User: The target is Dirigent protein 22, from Magnoliopsida.

Target sequence: MIQKAVSNSSTSFGSITMTDNALTSDVPVNSTVVGQSQGFYAGAAQRELGFLMAMNFAFKTGKYNGSTITILGRNTVFSKVREMTVVGGSGIFRLARGYVEARTKWFDPKTGDATVEYNCYVLHY

Starting nanobody, numbered sequentially rather than by an antibody scheme: EVQLVESGGGLVQPGGSLRLSCAASGRTISNYDMAWYRQAPGKGRELVAGIDVEGRTNYADSVKGRFTISRDNAKNTLYLQMNSLRPEDTAVYYCAARRVIHIGGLYIRILGYNYWGQGTLVTVSS

Modelled complex:
């Protein structure tokens, strides 16, 4: 069922944005790509800025190569900490459960750019 | 693989202080969340204090205001400053670590810790 939206760009209600971002090692610039963050966020709140976020963290290197962690949850982007779930994974993370905390470190209102920190805590097995 | 060796334990009177050290080798600790756990005789192991790769700390309620966790990445060493010691602080203290994968604002770690030292005994007794 689709509810009648508060149609304005301030909440992004009804929008869907696909993402595919490289994950690099935590060493300096020109670091090896260790995986990809792939998924989407959708404007899911009519009267506030709240996103439904679904994302796979897919690893390409190290002992986690070929494995994924999948997150799903509500991201109220202006909250200091947003908790979402680790709903599963594949490979070494098969049947993974856990949570992730998202924190905005800085935001540039001129460009819309933001740095968001994701802290994932997964049960191993 | 990171290897962890604790030191600094001993016998101390109530109200006294000790500083525990955990020397790491094999890997730099800059990419590890670190923690101190303790286990008193006949009891389960409990978290005392943690420090993440970004320097954020957390403490068990029983030690807040008395214990301070810190890390020195240049010396590859984790510390626990223990002040105002009480007999109930008597335990074997363990250093623990978990690898953190850090990529462009994404930090991934297991829930819990998978690298452990062998422990150092702290006895608080008059």
């Amino acid at each position: 069922m689709i509810q009648k939206a508060v149609s304005n760009s301030s909440t992004s209600f009804g929008s869907i944005t696909m993402t595919d971002n490289a994950l690099t090692s935590d060493v300096p610039v020109n670091s090896t790509v260790v995986g990809q963050s792939q998924g989407f966020y959708a404007g899911a709140a009519q009267r506030e800025l709240g996103f439904l976020m679904a994302m796979n963290f897919a690893f390409k290197t190290g002992k986690y190569n070929g494995s994924t962690i999948t997150i799903l949850g509500r991201n109220t982007v202006f909250s200091k900490v947003r908790e979402m779930t680790v709903v599963g994974g594949s490979g070494i993370f098969r049947l993974a459960r856990g949570y992730v905390e998202a924190r905005t470190k800085w935001f540039d209102p001129k460009t819309g750019d933001a740095t968001v920190e994701y802290n994932c805590y997964v049960l191993h097995y | 693989e990171v290897q962890l060796v604790e030191s600094g334990g001993g016998l101390v009177q109530p109200g006294g202080s000790l500083r525990l050290s955990c020397a790491a080798s094999g890997r730099t600790i800059s990419n590890y969340d670190m923690a101190w756990y303790r286990q008193a005789p006949g009891k389960g192991r409990e978290l005392v204090a943690g420090i993440d790769v970004e320097g954020r700390t957390n403490y068990a309620d029983s030690v807040k205001g008395r214990f301070t966790i810190s890390r020195d990445n240049a010396k590859n060493t984790l510390y626990l400053q223990m002040n105002s010691l009480r007999p109930e602080d008597t335990a074997v203290y363990y250093c623990a670590a978990r690898r953190v994968i850090h990529i462009g604002g994404l930090y991934i770690r297991i829930l819990g810790y998978n690298y452990w030292g062998q422990g150092t005994l702290v006895t608080v007794s008059s």

All structures and binding outcomes here come from computation, not from measurement. What do the binder changes H102->Q and I103->F do?

Reply: They give a much better predicted binder. In CDR3, I103 touches only target V34, whereas F103 also reaches F59 and Y64, plausibly because its ring suits that aromatic patch. H102 grazes target S25, and Q102 has no lasting partner. Binder G104 also gains a backbone hydrogen bond with target T24. The contacts point to F103, though neither change is tested alone. Both carry forward.

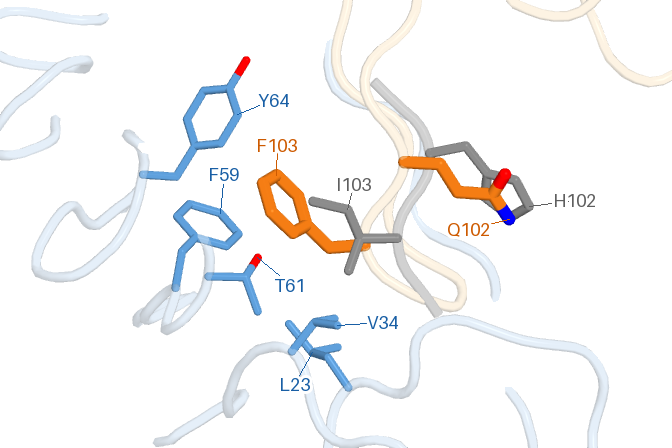
I103->F and H102->Q near target V34, F59 and Y64, with the old binder overlaid on the new pose, old side chains gray, new ones orange and target residues blue. Each close-up shows one of several predicted models, with close polar atoms joined by dashes; the text goes by what most predictions agree on, which may be fewer bonds.

User: What about I101->F with F103->S?

Reply: Predicted binding is far weaker than for the best design so far. In that design, CDR3 residue I101 rests against target Y64 and Y125, and F103 against V34, F59 and Y64. The model cannot place the variant reliably. Serine probably gives up the hydrophobic packing, and phenylalanine may crowd position 101, but their effects cannot be separated.

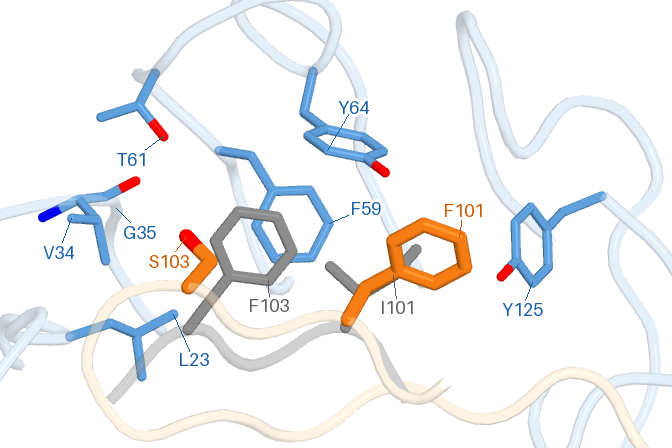
F103->S and I101->F, overlaid on the earlier pose, near target V34, F59, Y64 and Y125.

User: How does R56->K fare?

Reply: This variant is much less likely to bind, by the model. R56, in CDR2, forms a salt bridge with target E117 and lies against target R103, despite the positive charges there and on nearby K105. With lysine, no dependable pose emerges. Since the charge is retained, arginine's reach or its flat, hydrogen-bonding guanidinium group probably matters.

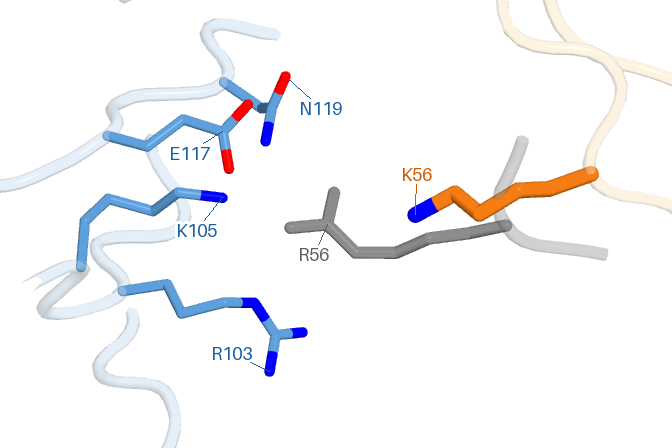
R56->K beside target R103, K105, E117 and N119.

User: And R56->W together with F103->R?

Reply: The result is a far poorer predicted binder, with no trustworthy placement. Tryptophan cannot reproduce binder R56's salt bridge to target E117, and arginine brings a charge where F103 meets target V34, F59 and Y64. Either could account for the loss.

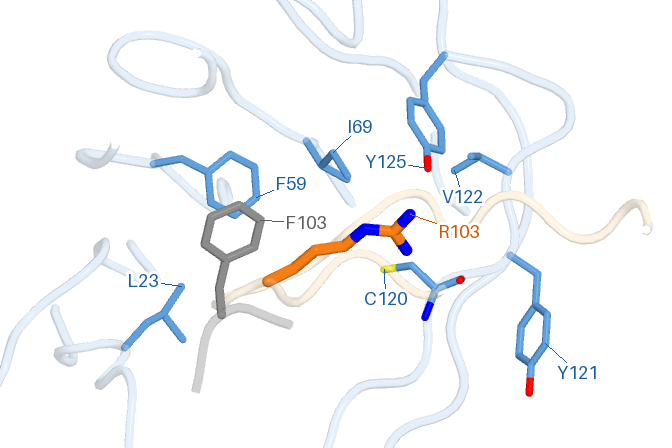
F103->R, overlaid on the earlier pose, with target L23, F59, I69 and C120.

User: What happens with G105->L?

Reply: Predicted binding is stronger. This CDR3 position keeps its backbone hydrogen bond with target Y118, while leucine adds contact with V116 and E117. It likely helps by covering surface that glycine, lacking a side chain, leaves bare. L105 joins Q102 and F103 in the best design so far.

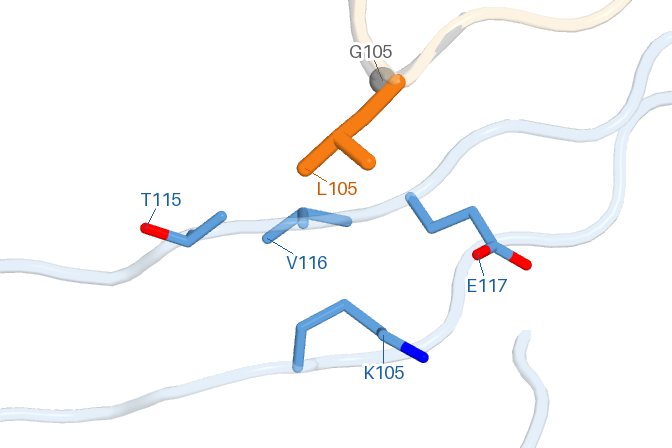
G105->L beside target K105, T115, V116 and E117.

User: What does G104->A do next door?

Reply: It makes a poorer predicted binder, so G104 stays. Alanine preserves the backbone hydrogen bond to target T24 and adds a contact with D26, so the contacts do not explain the decline. One possibility is that CDR3 needs a backbone shape here that glycine adopts more easily.

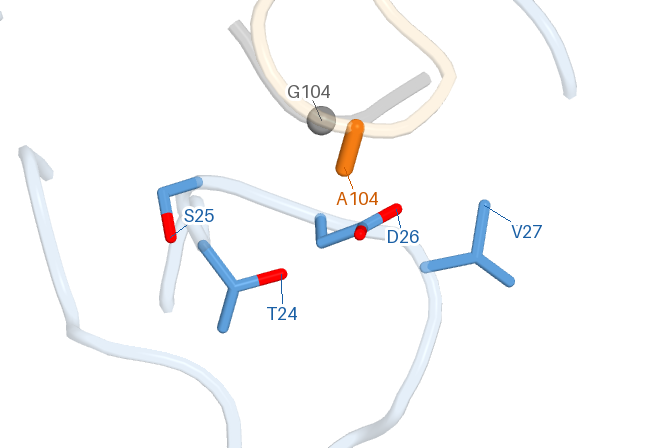
G104->A near target T24, S25, D26 and V27.

User: How about G104->M with R109->G?

Reply: By the model, binding becomes much less likely. R109, in CDR3, hydrogen-bonds to target N119, lies against N119 and Y121, and pairs its backbone with C120 and V122. Glycine removes that side chain and may loosen the pairing, while methionine may strain the loop where G104 meets target T24. The variant's pose is uncertain, so both remain inferences.

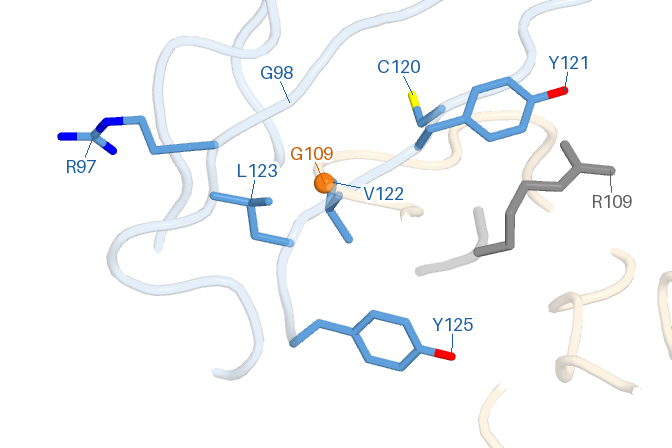
R109->G, overlaid on the earlier pose, near target C120, Y121 and V122.

User: What comes of F103->W and L105->Y?

Reply: Predicted binding is much weaker. W103 keeps target V34, F59 and Y64 and adds T61. Y105 retains target E117 and the backbone bond to Y118, but trades V116 for K105 and T115. Binder E54 also gains a salt bridge with target K105. These contacts do not readily explain the drop, though one or both larger rings may fit less comfortably. More contact need not mean a better interface.

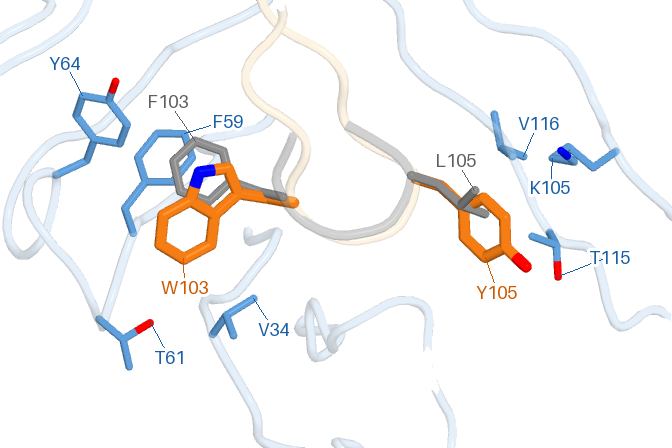
L105->Y and F103->W with target V34, F59, T61, Y64, K105, T115 and V116.

User: What about R98->A plus L111->I?

Reply: This pair yields a far poorer predicted binder, which the model cannot position with confidence. In the best design so far, CDR3 residue R98 leans on target Y121, while L111 touches Y99 and L123 and makes a backbone hydrogen bond with V122. Alanine may be too short to reach Y121, and isoleucine's branch near the backbone may alter the fit at 111.

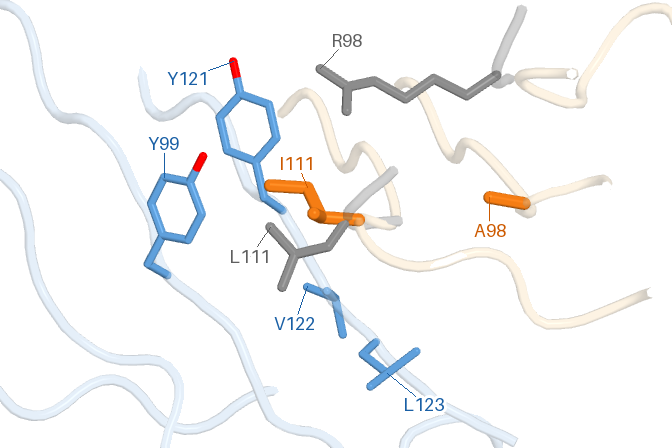
L111->I and R98->A near target Y99, Y121, V122 and L123.

User: How do R56->A and R109->L perform together?

Reply: The variant is far less likely to bind, by the model, and has no reliable pose. Alanine cannot form R56's salt bridge with target E117. Leucine could offer some of R109's packing, but not its side-chain hydrogen bond to target N119. Losing either polar interaction may be costly.

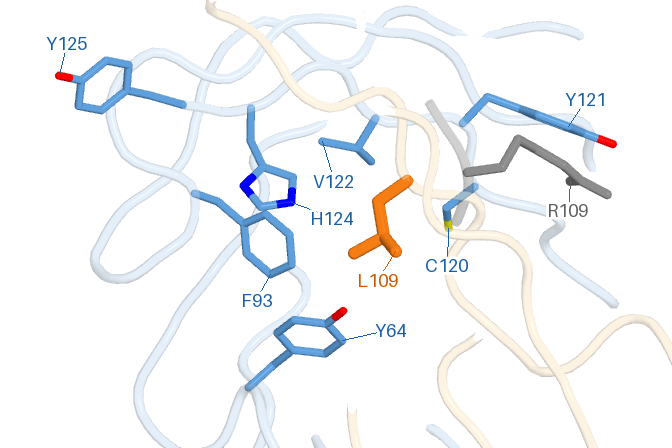
R109->L with target C120, Y121, V122, H124 and Y125.

User: And L106->G alone?

Reply: Predicted binding weakens sharply. L106, in CDR3, nestles against target F57, F59 and Y118, and the glycine variant finds no convincing placement. This suggests that the aromatic cluster needs a hydrophobic partner, although glycine's extra flexibility could also unsettle the neighbouring backbone bonds.

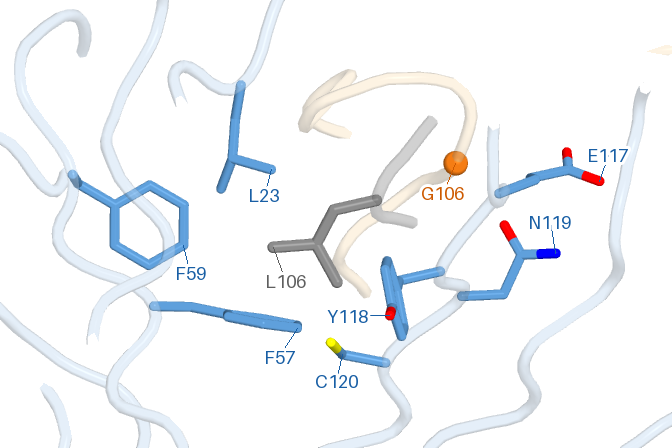
L106->G near target L23, F57, F59 and Y118.

User: What is the effect of R98->N?

Reply: It produces a much poorer predicted binder. R98's contact with target Y121 disappears, and the shorter asparagine finds no steady replacement. Elsewhere, binder R56 stops packing against target R103, and binder I101 and I110 both lose target Y125, while I110 gains H124 and L111 gains packing with V122. Arginine's long side chain against the tyrosine ring may therefore help seat the wider interface.

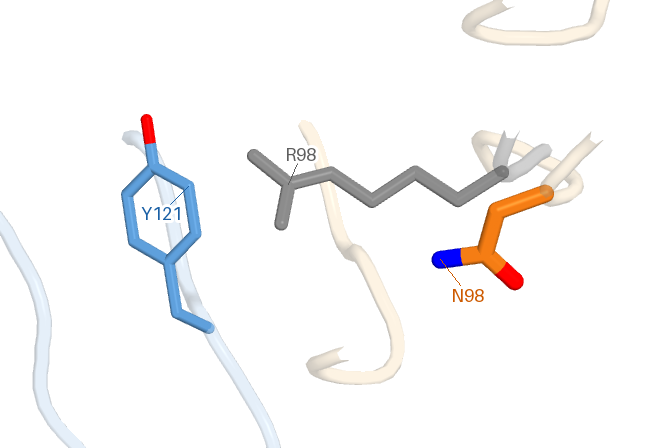
R98->N beside target Y121.

User: What about F103->W with L111->D?

Reply: The model rates binding as much less likely and settles on no credible pose. Aspartate puts a charge where L111 meets target Y99 and L123, probably a poor match for that hydrophobic surface. Tryptophan enlarges the ring facing target V34, F59 and Y64. Both variants containing W103 fare badly, but each has a second change, so its own effect is unresolved.

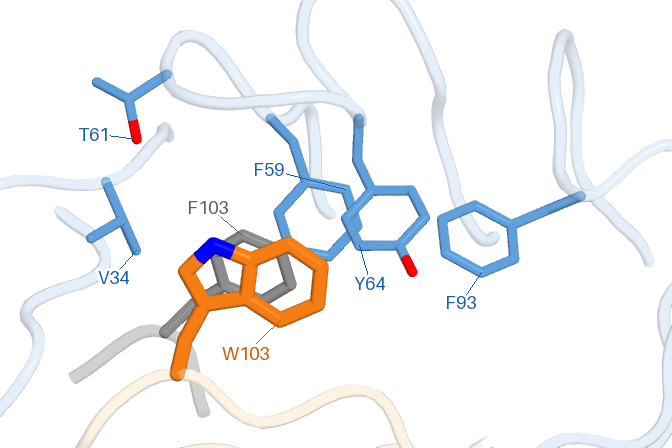
F103->W near target V34, F59, T61, Y64 and F93.

User: How do L106->I and I110->L fare?

Reply: They make a better predicted binder, and both enter the best design so far. I106 keeps target F57 and Y118 and exchanges F59 for L23. Further along CDR3, L110 touches target H124 as well as the Y125 that I110 reaches. Binder G104 loses its backbone bond to target T24, so that bond appears dispensable. Both changes preserve size and hydrophobicity, suggesting a better match of shape, though neither can be credited alone.

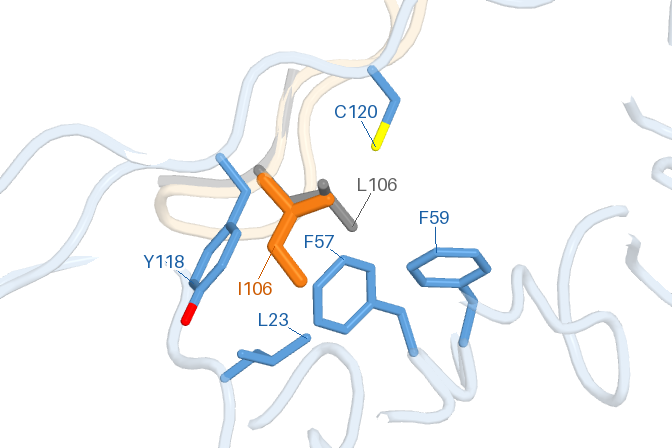
L106->I beside target L23, F57, F59, Y118 and C120.

User: What happens with L105->K and Y107->D?

Reply: Predicted binding is far weaker, and the variant's placement is unclear. L105 contacts target V116 and E117, while Y107, also in CDR3, lies over E117 and N119 and pairs its backbone with Y118 and C120. Aspartate removes the ring and may repel E117. Lysine might attract E117, but could also be repelled by the target's own K105. Neither change is kept.

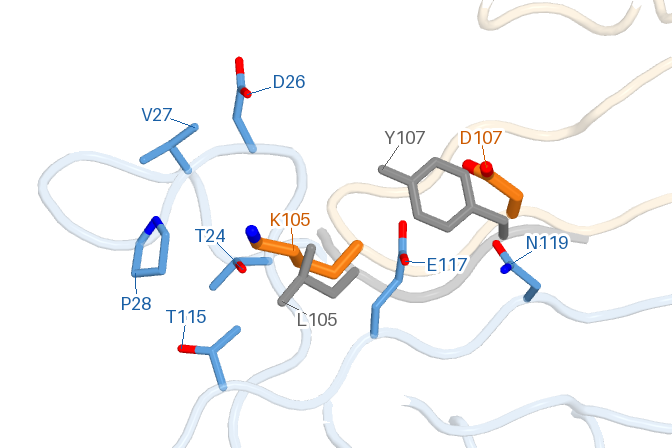
L105->K and Y107->D with target D26, T115, E117 and N119.

User: Which design is best overall, and what does this target want?

Reply: The best carries H102->Q, I103->F, G105->L, L106->I and I110->L. It is a far better predicted binder than the start, with a confidently modelled interface.

Final sequence: EVQLVESGGGLVQPGGSLRLSCAASGRTISNYDMAWYRQAPGKGRELVAGIDVEGRTNYADSVKGRFTISRDNAKNTLYLQMNSLRPEDTAVYYCAARRVIQFGLIYIRLLGYNYWGQGTLVTVSS

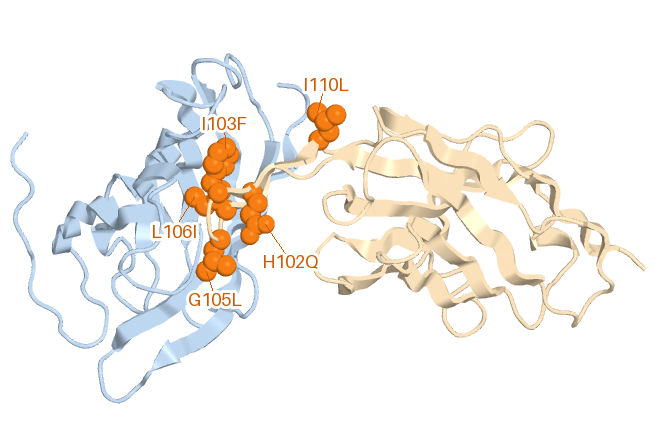
The final complex, with the target pale blue, the binder pale orange and side chains that differ from the start as orange spheres.

The predictions favor a CDR3 that runs alongside a target strand, with binder positions 105, 107, 109 and 111 making backbone hydrogen bonds to target Y118, C120 and V122.

Around that pairing, they favor well-fitted hydrophobic side chains: phenylalanine at 103 against target V34, F59 and Y64, leucine at 105 over V116 and E117, and a branched aliphatic residue at 106 against F57 and Y118. The best design also sets Y107 on target E117 and N119, L110 on H124 and Y125, and L111 on Y99 and L123. Binder I101 and I108 add further packing, though I108 is never varied.

They also favor arginine at binder 56, bridging to target E117, and at 98, against target Y121. Binder R109 bonds to target N119, but is tested only in paired changes, and the salt bridge from binder E54 to target K105 is untested.

The predictions argue against lysine at 56, asparagine at 98, alanine at 104 and glycine at 106. With less certainty, since these changes come in pairs, they discourage small polar or charged residues at 103, aspartate at 107 or 111, and larger rings at 103 and 105 together.